Researcher: The surface this antibody Fv covers is a largely acidic patch of strands, loops and a little helix on a DUF306 domain-containing protein from Corynebacterium.

The target sequence is: MRRALPAASLLVLTACAPAPSWQVVSVRADEDLPATKMSPARVRIDDHSFAGTTGCADISGVYDGDTDVTLSQVQVGDPGDCAGWARHTHDQLTELIVDGAALHLTRPADYELVLVDADGRTVRLMR

The starting VH and VL are: VH: EVKLQESGPSLVKPSQTLSLTCSVTGDSISRGRWSWIRQFPGNRLEYMGFVNSRGRTRYNPSLKSRISITRDTSKNQYYLDLNSVTTEDTAVYYCANRQRDYWGQGTTVTVSS VL: DIELTQSPATLSVTPGNSVSISCRASQSLLFDDAIYLLFWYQQKSHESPRLLIKYNSTLVSGIPSRFSGSGSGTDFTLSINSVETEDLAVYFCQQTYSYPKTFGGGTKLEIK

Modeller: Every structure and binding effect here is predicted, and none is measured. Numbering runs sequentially along each chain, without an antibody scheme. Each trial is compared with the parent, the best design up to that point.

Researcher: In CDR-H2, VH R56 forms a salt bridge with target D30 and lies against target L33. Would the Fv be predicted to bind better or worse after R56N?

Modeller: Worse, apparently. The variant has no reliable pose, so its contacts are unknown. Asparagine is short and neutral, and probably cannot replace the ion pair.

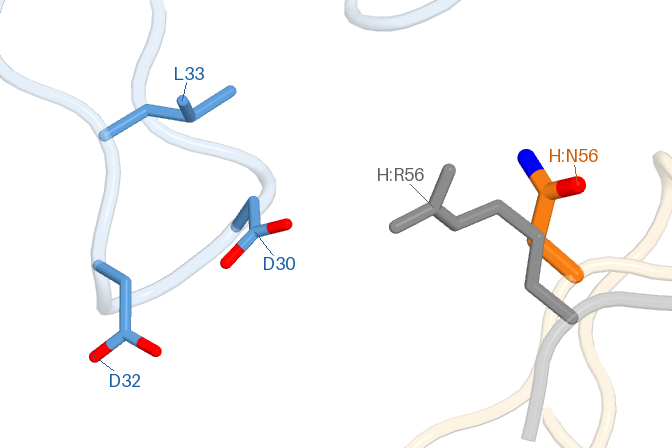
VH R56N beside target D30, D32 and L33, with the old side chain gray, the new one orange and target residues blue. Each close-up shows one of several predicted models, with close polar atoms joined by dashes; a bond that most other predictions lack is treated as absent in the text.

Researcher: Does VH R56S, at that same contact, push predicted affinity up or down?

Modeller: Down, again without a trustworthy pose. Serine can hydrogen-bond, but presumably lacks the reach and charge that suit target D30.

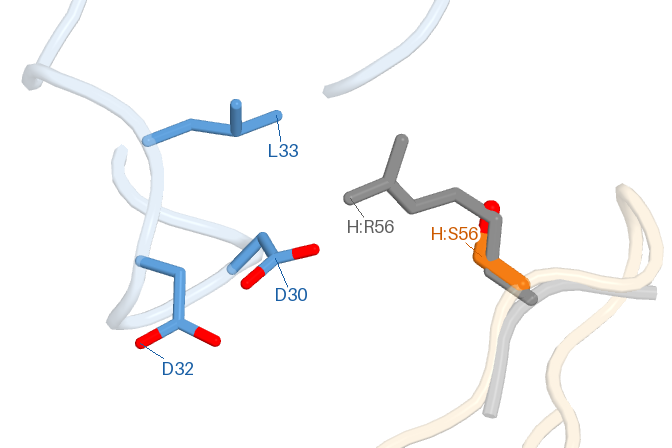
VH R56S with target D30, D32 and L33.

Researcher: VH R33 in CDR-H1 bridges to target E31 and D119, while resting against the like-charged target R121. Does R33Y enhance predicted binding?

Modeller: No, it reduces it, and the placement becomes uncertain. Tyrosine would remove the repulsion, but the pairing with the acidic loops likely matters more.

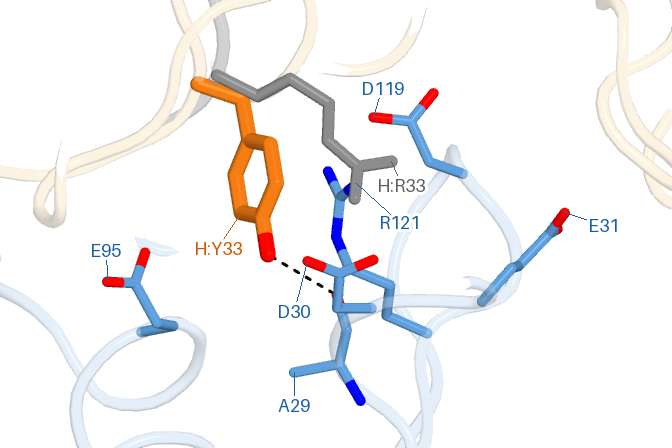
VH R33Y among target residues including E31, D119 and R121.

Researcher: VH R54 in CDR-H2 lies along helical target D91, pairing with its charge and hydrogen-bonding to its backbone. Does R54Y help or hurt in the model?

Modeller: It hurts, and no dependable pose emerges. A neutral ring probably cannot engage carboxylate and backbone together as arginine does.

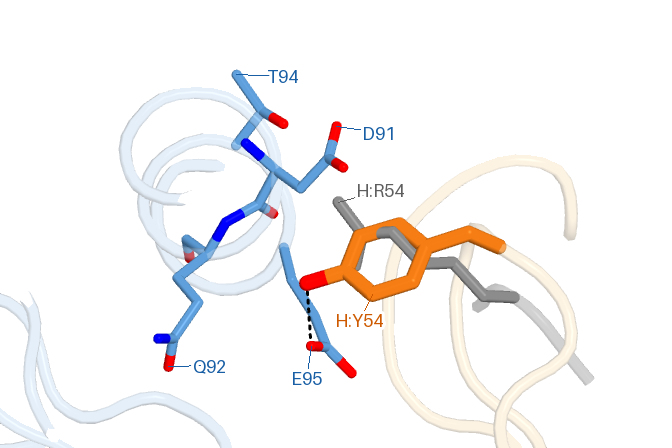
VH R54Y with target D91, Q92, T94 and E95.

Researcher: Returning to the contact with target D30 and L33, is the VH R56M version expected to be a better binder than the parent?

Modeller: No, a poorer one, with its pose unresolved. Methionine keeps much of arginine's length, so together with asparagine and serine it suggests that the charge is what counts.

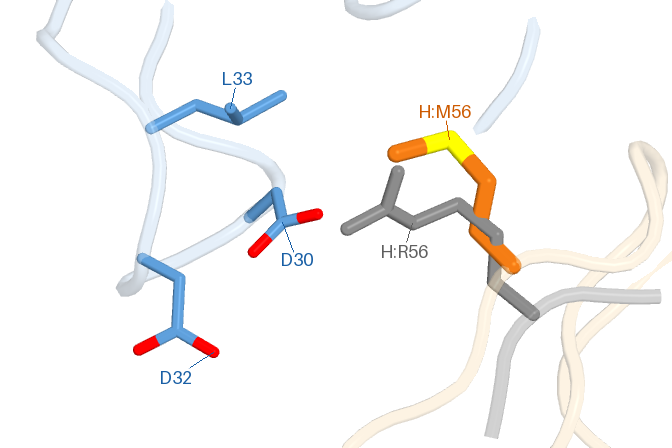
VH R56M with target D30, D32 and L33.

Researcher: VL L37 in CDR-L1 sits against target G120. Where does L37I land relative to the parent in the predictions?

Modeller: Below it, with no credible pose to explain why. Isoleucine branches nearer the backbone, which may fit poorly in this version of the loop. The starting design remains the parent.

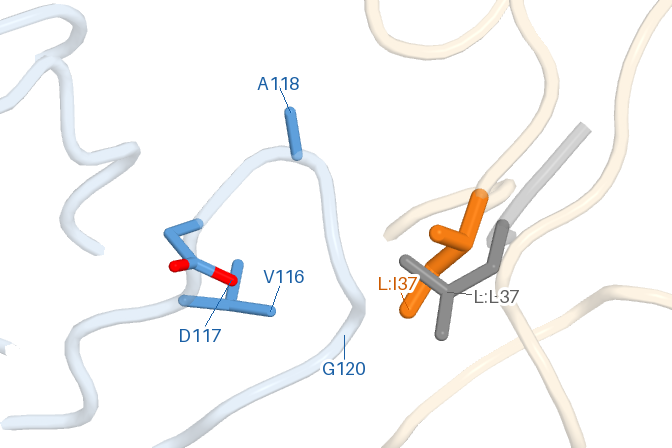
VL L37I with target V116, D117, A118 and G120.

Researcher: VH G32 in CDR-H1 only grazes target E95. Is binding predicted to be better or worse after G32L?

Modeller: Better, and it becomes the parent. Leucine settles against target G100 and A101, small strand residues that plausibly leave room for a nonpolar side chain. VH Q99 gains a hydrogen bond to target D117, and VH R100 trades packing on target G100 for a backbone hydrogen bond. VH R31 shifts from target V98 to D99, while VH R56 leaves target L33.

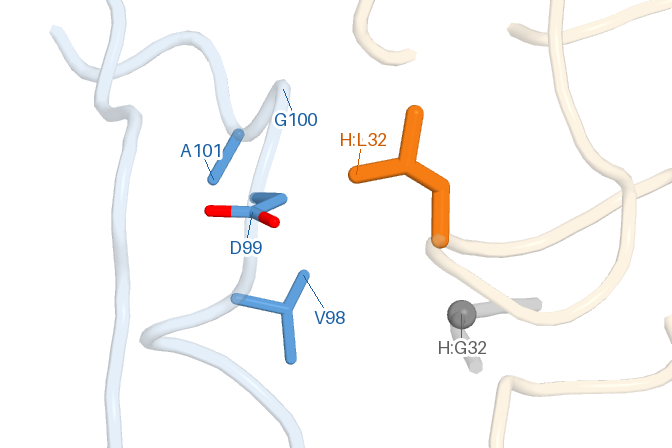
VH G32L with target V98, D99, G100 and A101.

Researcher: In this parent, VL L37 still touches target G120. Does L37V move predicted affinity up or down?

Modeller: Far down, so it is dropped. The pose is too uncertain to show a cause. Valine is shorter and branches like isoleucine, and these surroundings may not accommodate that.

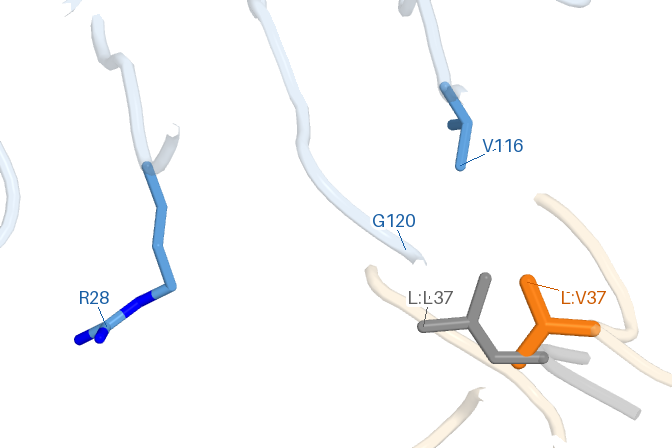
VL L37V with target R28, V116 and G120.

Researcher: VL F31 in CDR-L1 now lies against target R28 and T122. Does F31K enhance binding in the model?

Modeller: Yes, and it is carried forward. Lysine keeps the contact with target T122, and VL T58 now meets target H104. However, VL D32 loses its salt bridge to target R124, and VH R100 its bond to the target G100 backbone. A flexible, polar residue may suit this spot, but the contacts do not clearly explain the gain.

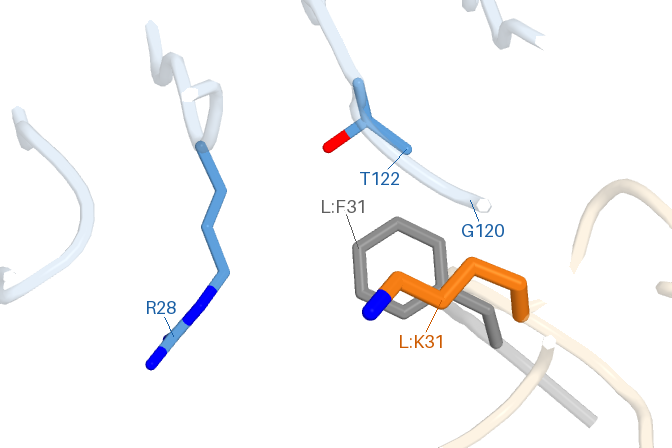
VL F31K with target R28, G120 and T122.

Researcher: VH F50 in CDR-H2 has no consistent contact with the target. Is F50G predicted to help or hurt?

Modeller: It hurts. Glycine makes no lasting contact either. VH R100 regains its bond to target G100, but VH R33 loses its salt bridge with target E31. The ring may hold that arginine in position.

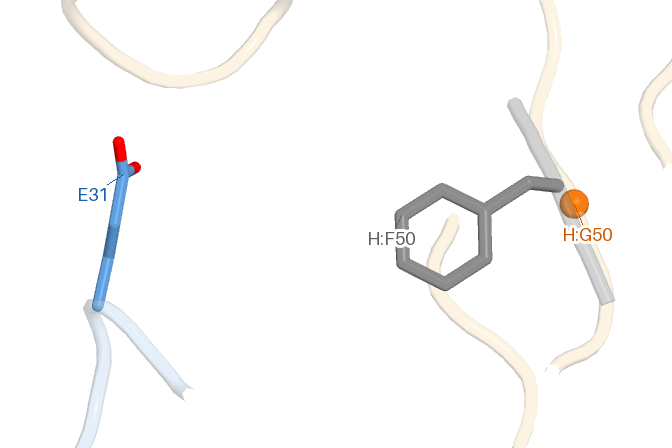
VH F50G with target E31.

Researcher: VH R58 in CDR-H2 rests on target E31 and pairs with target D32. Should the R58K version be a better binder than the parent?

Modeller: No, they are predicted to be on par, so the parent stays. Lysine keeps the salt bridge but not the packing, and VL K101 gains a hydrogen bond to the target D119 backbone. The arginine head group seems dispensable here.

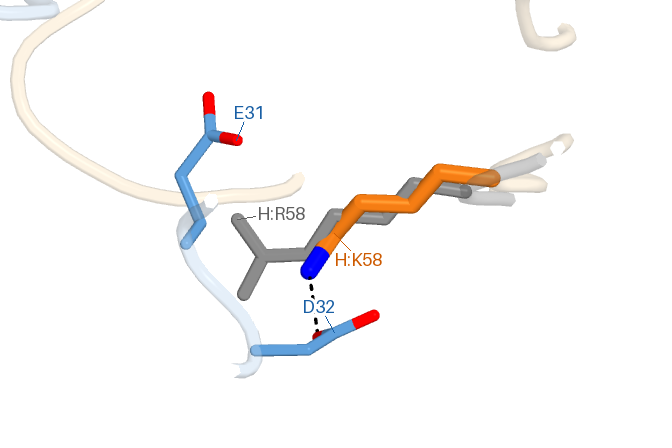
VH R58K with target E31 and D32.

Researcher: And where is VH R58N, at the same contact with target E31 and D32, predicted to land relative to the parent?

Modeller: On par, and arginine stays. Asparagine only brushes target D32, while VH N52 comes against target E95 and VH R100 bonds to the target G100 backbone. Even the charge appears optional, perhaps because other contacts compensate.

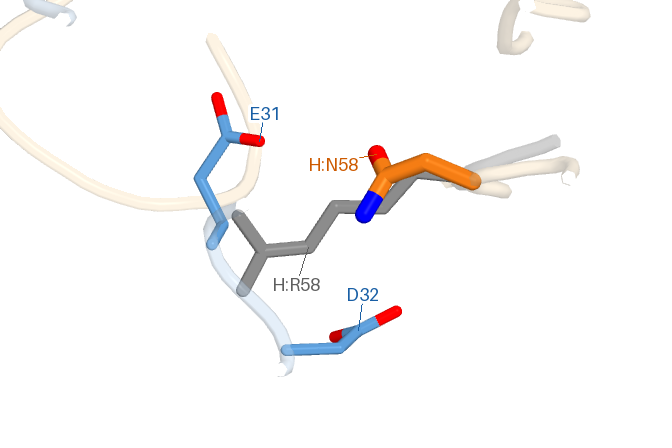
VH R58N with target E31 and D32.

Researcher: VH R31 in CDR-H1 leans on target D99 and hydrogen-bonds to its backbone. Would modelled binding be better or worse after R31N?

Modeller: Better, giving a new parent. Asparagine keeps the backbone bond and packs against target V98, and VL K101 gains a salt bridge with target E31. This arginine had no salt bridge to lose, so a compact amide may do its job with a closer fit to the loop.

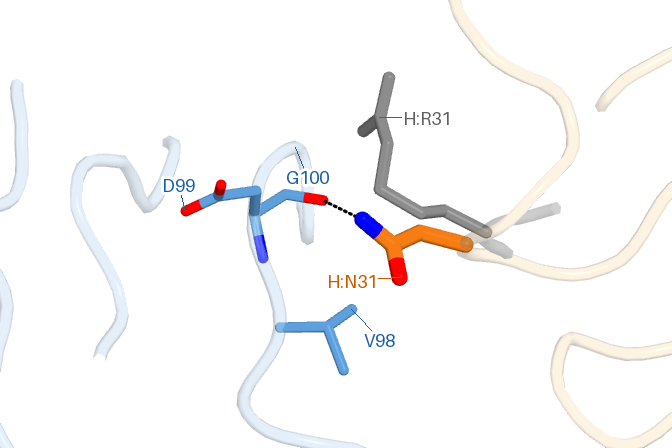
VH R31N with target V98, D99 and G100.

Researcher: VH R98 in CDR-H3 forms a salt bridge with target D119. Does R98N push predicted affinity up or down?

Modeller: Neither direction, it seems, and the parent is kept. Asparagine only skims target A118 and D119, while VL D32 gains a hydrogen bond to target T122. Since VH R33 also pairs with target D119, this bridge may be partly redundant.

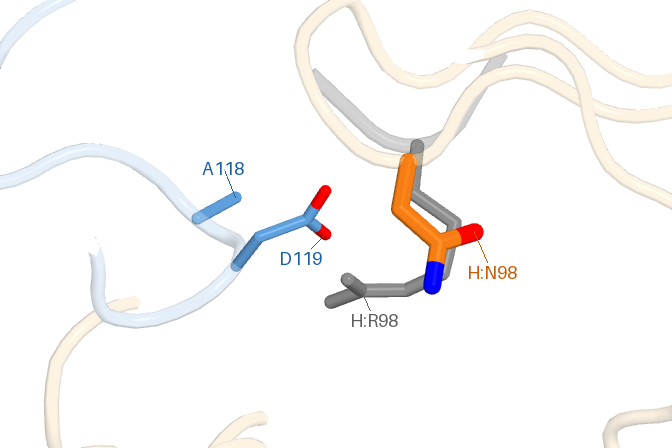
VH R98N with target A118 and D119.

Researcher: The parent now carries VH N31, VH L32 and VL K31, and VL L37 still lies against target G120. Does VL L37V enhance predicted binding here?

Modeller: Yes, and it is kept. Valine itself makes only faint contact with target V116 and G120. But VL D32 now packs against and hydrogen-bonds to target T122, and its backbone bonds to target R124. VL K31 also escapes the like charge of target R28. The smaller residue may let CDR-L1 settle differently.

The same replacement was far worse before VL F31K and VH R31N, so its effect evidently depends on context. VL K31, in the same loop, is the likelier influence, though no variant separates the two.

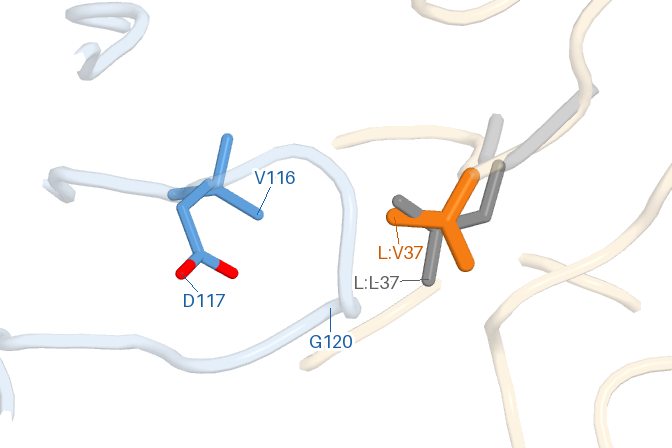
VL L37V with target V116, D117 and G120.

Researcher: Which design comes out best overall?

Modeller: The one combining VH R31N and G32L with VL F31K and L37V. It is predicted to bind far better than the start, with a confidently modelled interface.

Its sequences are: VH: EVKLQESGPSLVKPSQTLSLTCSVTGDSISNLRWSWIRQFPGNRLEYMGFVNSRGRTRYNPSLKSRISITRDTSKNQYYLDLNSVTTEDTAVYYCANRQRDYWGQGTTVTVSS VL: DIELTQSPATLSVTPGNSVSISCRASQSLLKDDAIYVLFWYQQKSHESPRLLIKYNSTLVSGIPSRFSGSGSGTDFTLSINSVETEDLAVYFCQQTYSYPKTFGGGTKLEIK

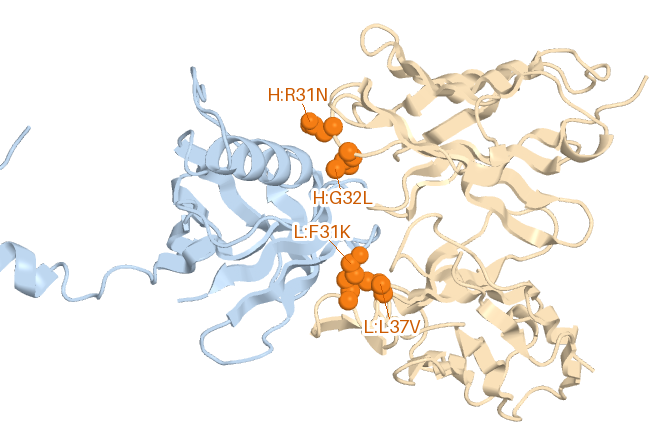
The whole final complex, with the target pale blue, the binder pale orange and side chains that differ from the start as orange spheres.

Researcher: So what does this target want from a binder?

Modeller: The predictions favor arginine at VH 33, between target E31 and D119, and at VH 54, by the helix around target D91. They also favor it at VH 56, although its contacts fade in the final model. Neutral replacements at these positions all fared worse in the starting design, whereas VH 58 and VH 98 each tolerate asparagine.

Along target V98 to A101, they favor a compact amide at VH 31 and a nonpolar leucine at VH 32. Target V116 to G120 is held by VL Y55, VL T96 and VH Q99, largely through hydrogen bonds, and VL K54 pairs with target D68, though none of these binder positions was varied.

Near target R28, T122 and R124, the predictions favor VL K31 with V37, leaving VL D32 to supply a salt bridge and hydrogen bonds. They argue against stripping out the VH F50 ring, and against shortening or reshaping VL L37 without regard to the rest of its loop.